# A minibinder at the surface of a DUF302 protein

The starting design is a 67-residue minibinder that lays two helices against its target, a DUF302 domain-containing protein from Bacteroidota. Every structure and every effect on binding described here comes from computation rather than experiment.

Target: MKINVIIAGIILFTSSITTAQTQVMEKPVVMLEDQSRYGFDETISQLSAIIVERGWKITTTHDLQGTMKKNGKEVLPVSVIELCNPNHAYQILSKDEFRNVSPMLPCRISVYEKSDGITYLSRMNAPAFAGMIGGEAGITMVRAFNETEEMLGGVIRK

Starting design: SLADEDYSNLPEADEAYLYDLIDRIFAMADRVANTSEDSYLYNGYADELQLIKNDLMDKLREIVAAR

This is the structural model for those sequences.
Amino acid sequence: MKINVIIAGIILFTSSITTAQTQVMEKPVVMLEDQSRYGFDETISQLSAIIVERGWKITTTHDLQGTMKKNGKEVLPVSVIELCNPNHAYQILSKDEFRNVSPMLPCRISVYEKSDGITYLSRMNAPAFAGMIGGEAGITMVRAFNETEEMLGGVIRK
Amino acid sequence: SLADEDYSNLPEADEAYLYDLIDRIFAMADRVANTSEDSYLYNGYADELQLIKNDLMDKLREIVAAR
Repeated sequence: MKINVIIAGIILFTSSITTAQTQVMEKPVVMLEDQSRYGFDETISQLSAIIVERGWKITTTHDLQGTMKKNGKEVLPVSVIELCNPNHAYQILSKDEFRNVSPMLPCRISVYEKSDGITYLSRMNAPAFAGMIGGEAGITMVRAFNETEEMLGGVIRK
Repeated sequence: SLADEDYSNLPEADEAYLYDLIDRIFAMADRVANTSEDSYLYNGYADELQLIKNDLMDKLREIVAAR
């Protein structure tokens, strides 16, 4: 199929989507939260196994409850898992024009228990920020987000 | 309009860039089509598709502006 026909087709579909979006003015949700189907420890165990199985690396797990306890403060269980896909990171870090995105690397997923006894997960609504960044960095950021969202399917209460 | 422009005689780098975006658009469009709108994954896939389309449109405008 000739490139001119393919591009024309894509342009026509894009115009319809743009019109629908201009009628909605909504403040974006900054953080996405879901209930886990498991308790706190099991959620971390299951999610950590899924991350590694999918070929991502866990760079650090921050035990924030432990940190608060060392400072004389009691909180319910909370940890933050930092995870990285080196291929996605390379797409951003290897180009000077995108290196300023590095504070948003690696990806982070928080796991915590609330006073109702239920365990939750939270992560940044990365697509909202990716749209403001744009270009290949924005696309890579959303690709990484979608891959981590797929991992959450193993732990989220549907 | 951008739809009426001729993209068939581009420099090799520009042509490769456009075909890469086109391939990714079709792949993501297929993924969106195979994801229920009720799925928690749907909006993220739709956002990815839209960002790739936006990058395509920006590149096309750049090509036309250079003429």

The binder's opening loop, much of helix 1 and the far end of helix 2 gather around the target's hydrophobic N-terminal helix, at I3, I6, I7, I10 and I11. The rest of helix 2 crosses a mixed surface, where target P127, A130, I139 and V142 lie beside the polar E136, R143, N146, E149 and E150.

Each trial makes one or more swaps in the incumbent, the best binder design so far, and is compared with it.

## The two helices and the loop between them

Q: What does I22V/L41G do, with one swap in each helix?

A: The design ranks far worse, and the incumbent stays. Binder I22 rests against target I6 and I10, and binder L41 against target E149 and E150. The variant cannot be placed reliably, so its contacts are unknown. Both swaps remove nonpolar surface, and glycine can loosen a helix, but this trial cannot separate their effects.

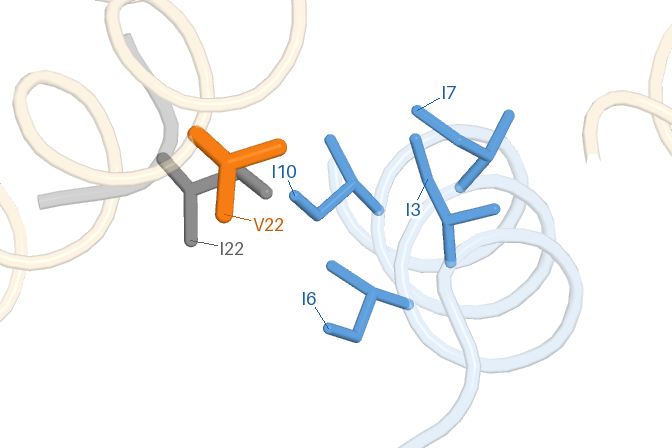
I22V is shown with target I3, I6, I7 and I10, with the old side chain gray, the new one orange and target residues blue. In every panel, a dashed line is a polar contact in that particular model; the description keeps to bonds found in a majority of the models.

Q: How does L56F, in helix 2, fare?

A: Predicted affinity is about the same, and the swap is not kept. The leucine touches target I10, while the larger ring reaches I7 as well. However, binder A3, L18 and F26 lose their contacts with target A8, I3 and I6, respectively, so gains and losses may cancel.

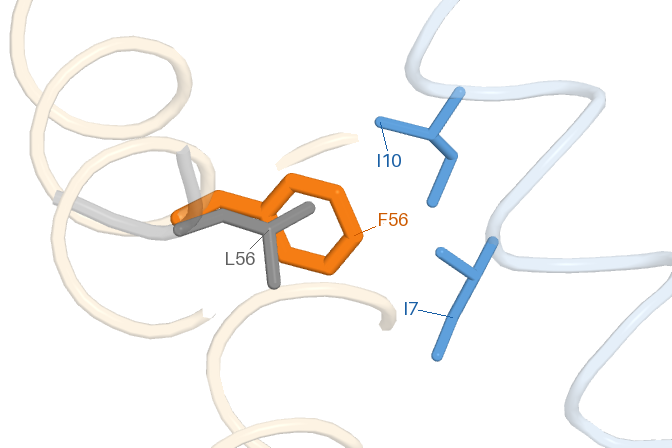
L56F is shown beside target I7 and I10.

Q: What follows from Y40P, in the loop before helix 2?

A: The design ranks about the same, and the incumbent stands. The tyrosine hydrogen-bonds to the backbone of target E149 and G153 and lies against E149 and I156. Proline makes no lasting contact with the target. The contacts do not explain why that loss costs so little.

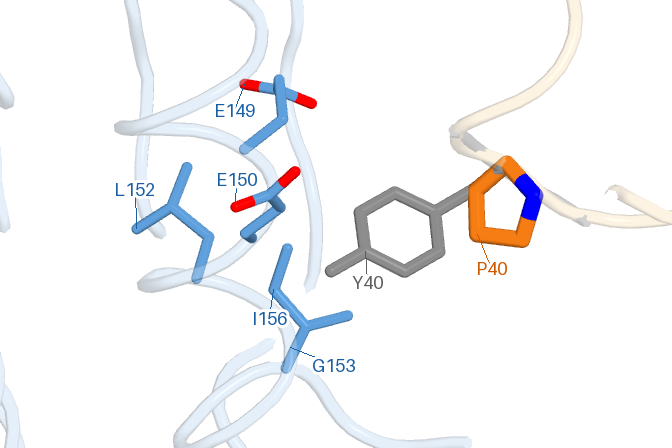
Y40P is shown with target E149, G153 and I156.

Q: What happens with I52S, midway along helix 2?

A: Predicted affinity falls, so isoleucine stays. It sits against target I139, which the small, polar serine only grazes. Elsewhere, binder R24 loses its salt bridge to target E136, while binder D55 leaves that like charge and meets target G135. The weakened hydrophobic pairing is a likely cause of the fall.

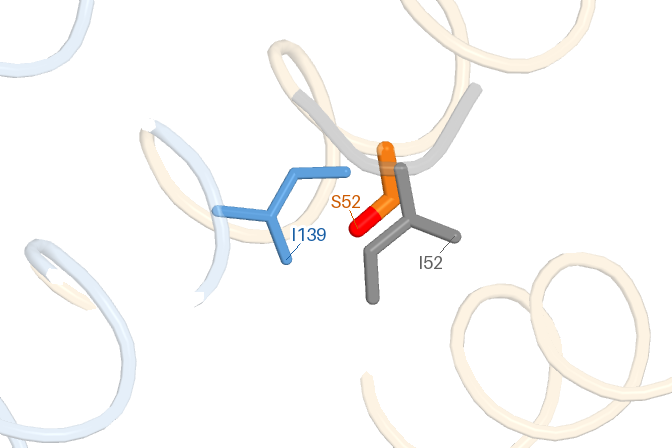
I52S is shown facing target I139.

Q: How does Y19I/E48Y, which alters both helices, compare?

A: It is expected to be a far weaker binder and is set aside. Binder Y19 lies against target I3. Binder E48 contacts target V142, forms a salt bridge with R143 and hydrogen-bonds to N146. No dependable arrangement emerges for the variant. A bulky, neutral tyrosine cannot replace that salt bridge, although either swap could be responsible.

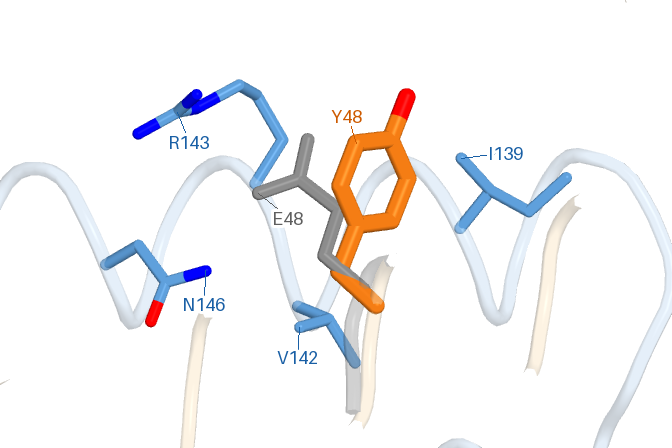
E48Y is shown with target I139, V142, R143 and N146, with the variant laid onto the earlier design's pose.

Q: What does I22V do alone?

A: Predicted affinity holds about level, and the incumbent is unchanged. Valine is one carbon smaller than isoleucine but still reaches target I6 and I10. This suggests that the large loss with I22V/L41G comes from L41G, alone or in combination.

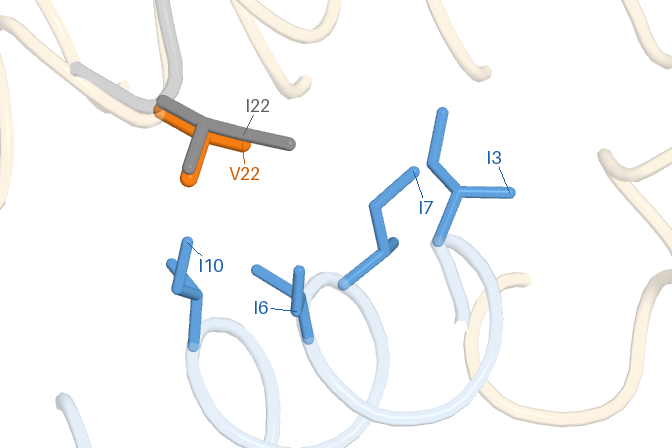
I22V is shown among target I3, I6, I7 and I10.

## Along helix 2

Q: What is the effect of D47V?

A: Predicted affinity rises, and this design becomes the incumbent. The aspartate touches target P127, and valine keeps that contact while adding target V142. Both partners are nonpolar, so they probably suit a small hydrophobic side chain better than a carboxylate, which is costly to withdraw from water.

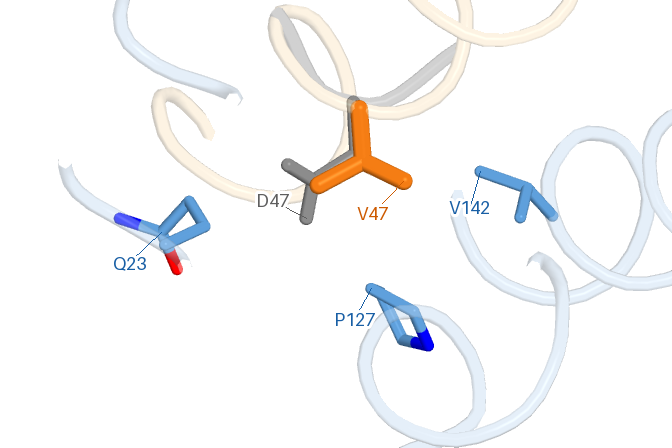
D47V is shown with target Q23, P127 and V142.

Q: How does the design respond to M57H, farther along the helix?

A: It ranks about the same, and methionine is retained. Methionine leans on target I11, whereas the more polar histidine hardly reaches it. That contact seems to matter little, perhaps because binder A3 and L60 also cover target I11.

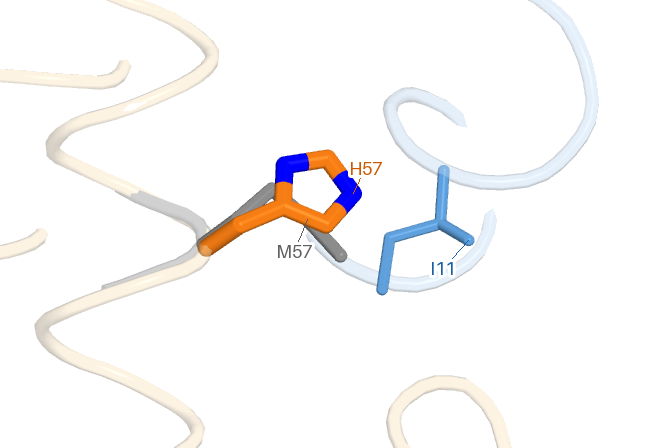
M57H is shown next to target I11.

Q: What comes of G44N, early in the helix?

A: Predicted affinity decreases sharply, so glycine stays. The backbone hydrogen bond to target N146 survives, but binder Y40 no longer rests on target E149, and binder V47 loses target P127. Binder L51 and D55 gain contacts with target V142 and G135, respectively. A plausible reading is that glycine lets the helix approach closely, and an added side chain displaces its neighbors.

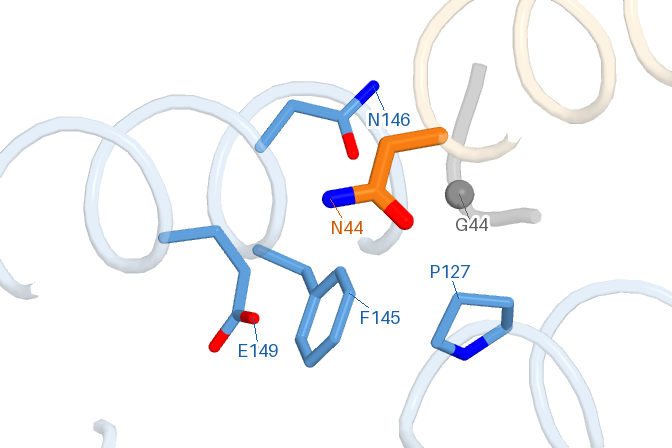
G44N is shown with target P127, F145, N146 and E149.

Q: Where does L41N, at the start of the helix, leave the design?

A: It is expected to be a weaker binder, and the swap is dropped. Leucine lies along target E149 and E150, while asparagine only brushes E149. New contacts from binder Y45, L49 and Q50 to target E150, I17 and Q21 do not make up the difference. Leucine probably covers the nonpolar stems of the glutamates and supports the helix, which also fits the result with I22V/L41G.

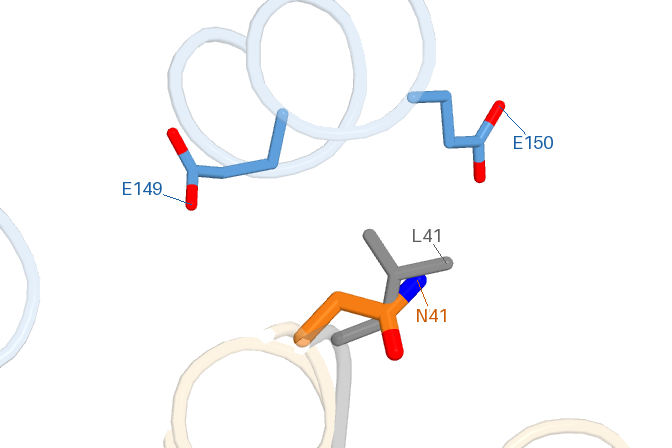
L41N is shown beside target E149 and E150.

## The binder's loops and the target's N-terminal helix

Q: What does A3E do in the opening loop?

A: Predicted affinity is essentially unchanged, and alanine remains. In the incumbent, alanine touches target I11 and L12, while glutamate touches target A8 and I11. The loop may be flexible enough to trade partners and leave the new charge in water.

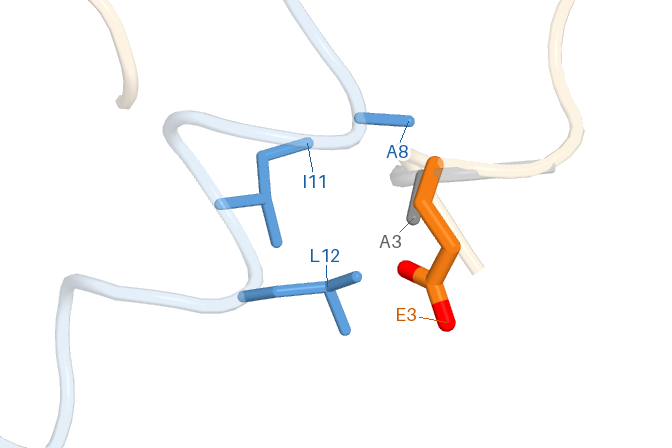
A3E is shown with target A8, I11 and L12.

Q: How does Y40R/L56F, pairing a loop swap with one in helix 2, turn out?

A: The design ranks better, and both swaps join D47V in the incumbent. Like tyrosine, arginine hydrogen-bonds to the backbone of target E149 and touches I156. It gives up the bond to target G153 but adds a salt bridge with E149, despite lying near the positive target R123. Binder F56 spans target I7 and I10, where leucine meets only I10.

Elsewhere, binder A29, L49 and K53 gain contact with target F13, while binder L18 and F26 lose target I3 and I6. Because L56F alone changes little in the starting design, the salt bridge is an attractive explanation, but without Y40R alone the credit belongs to the pair.

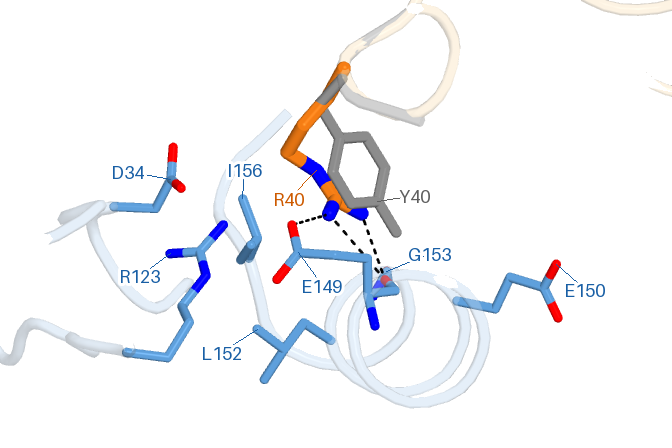
Y40R is shown with target R123, E149, G153 and I156.

## Around target R143 and the N-terminal helix

Q: What is the result of E48D, in helix 2?

A: Predicted affinity falls steeply, and glutamate is kept. Aspartate retains the contact with target V142 and the hydrogen bond to N146, but loses both the contact and the salt bridge with R143. Binder I52 also loses target I139, and binder L51 moves from target A130 to V142. The charge is identical, so the extra reach of glutamate appears to matter.

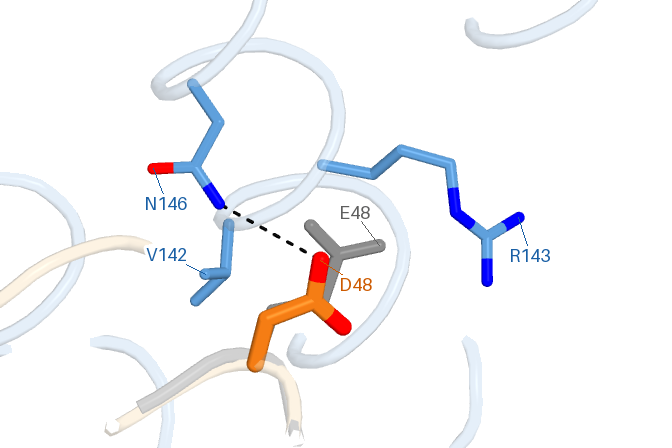
E48D is shown with target V142, R143 and N146.

Q: What does Y19F/R24M do in helix 1?

A: The design ranks about level with the incumbent, and neither swap is adopted. Phenylalanine keeps the tyrosine's contact with target I3 and adds I6. Binder R24 at this stage lies near the like-charged target R143, which the neutral methionine just skims. Binder E15 and F26 gain contacts with target I3 and I10, and binder Y17 hydrogen-bonds to target E136. These changes look helpful, so the contacts leave the flat outcome unexplained.

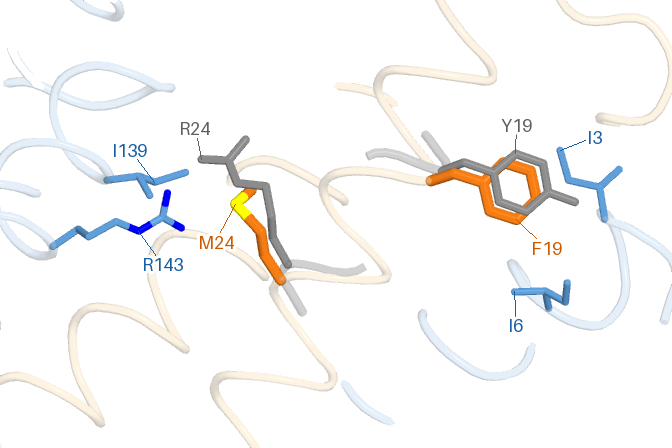
Y19F and R24M are shown with target I3, I6, I139 and R143.

Q: How does E48G fare?

A: It ranks far worse and is not carried forward. Glutamate's links to target V142, R143 and N146 vanish, and the binder shifts, leaving glycine in faint contact with target P127, A128 and G131. Binder R31 loses its salt bridge to target E150, and binder R40 trades its hydrogen bond to the backbone of target E149 for one to E33. Binder E48 seems to help hold the whole interface in register.

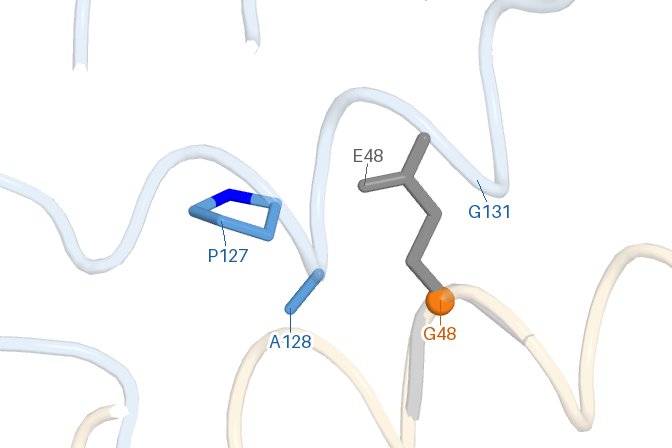
E48G is shown with target P127, A128 and G131, with the old binder laid onto the new pose.

Q: What happens with D6R/E48G, in the opening loop and helix 2?

A: The variant is expected to be a much weaker binder, and the incumbent stands. Binder D6 normally hydrogen-bonds to target N4, and binder E48 engages target V142, R143 and N146. With both replaced, the placement is too uncertain to read. E48G alone is enough for a large loss, so the effect of D6R itself is unknown.

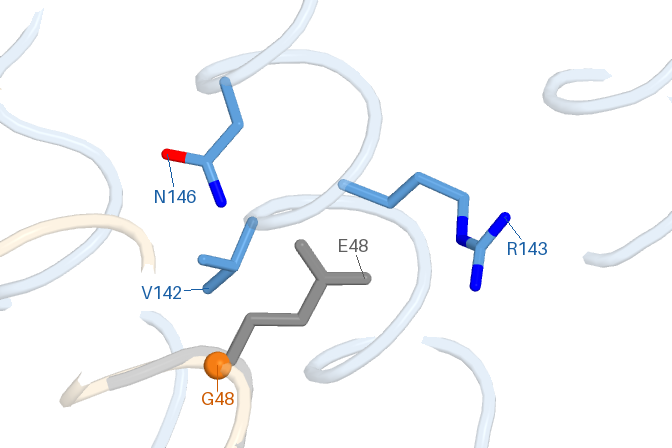
E48G is shown with target V142, R143 and N146, with the variant laid onto the earlier design's pose.

## The middle of helix 2

Q: What does D55V do?

A: Predicted affinity increases greatly, and the swap enters the incumbent. Aspartate touches target I139, while valine fits against both I139 and G135. Binder Y17 also gains a hydrogen bond to target E136. Valine probably suits this nonpolar patch better, and it removes a negative charge that, in the starting design, sits close to target E136.

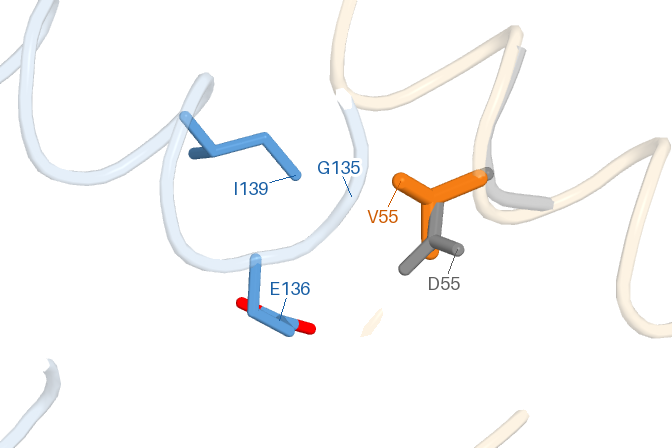
D55V is shown with target G135, E136 and I139.

Q: How does K53Q compare?

A: Predicted affinity stays about the same, and lysine is retained. Lysine lies against target F13, whereas glutamine hydrogen-bonds to the neighboring target T14. One modest interaction with this target loop appears to replace another.

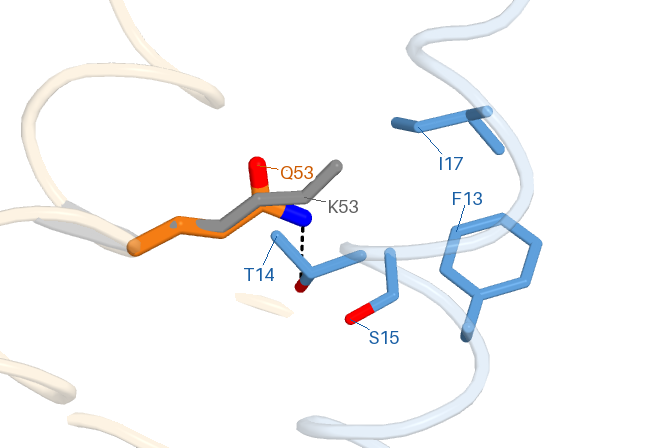
K53Q is shown with target F13, T14, S15 and I17.

## The whole interface

The best design overall carries Y40R/D47V/D55V/L56F. It ranks far better than the starting design, and its interface is predicted with confidence.

Final design: SLADEDYSNLPEADEAYLYDLIDRIFAMADRVANTSEDSRLYNGYAVELQLIKNVFMDKLREIVAAR

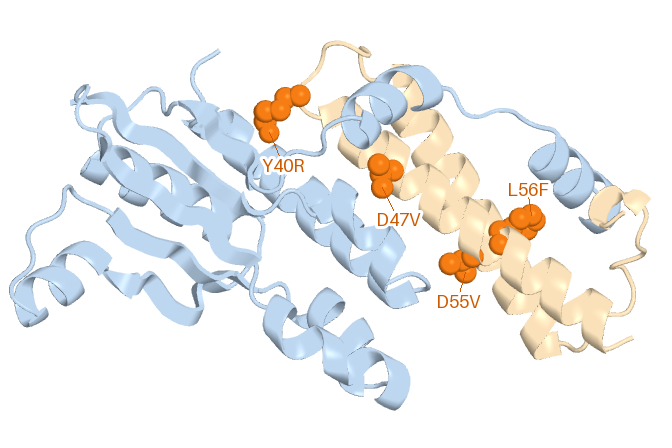
The final complex is shown with the target pale blue, the binder pale orange and the side chains that differ from the start as orange spheres.

The predictions favor a binder anchored through helix 2. At binder position 48 they favor glutamate, long enough to pair with target R143 while bonding to N146. Around it they favor glycine at 44, leucine at 41 against target E149 and E150, and a hydrophobic side chain such as isoleucine at 52 against target I139.

The clearest predicted gains come from replacing aspartates that face nonpolar surface: valine at binder 47 meets target P127 and V142, and valine at 55 meets target G135 and I139. Arginine at binder 40, beside target E149, and phenylalanine at 56, over target I7 and I10, are favored as a pair. The binder's contacts along the target's N-terminal region are more forgiving, tolerating A3E, I22V, K53Q and M57H.

The predictions argue against shortening or removing the side chain at binder 48, crowding position 44, putting small polar residues at 41 or 52, and leaving negative charges at 47 or 55.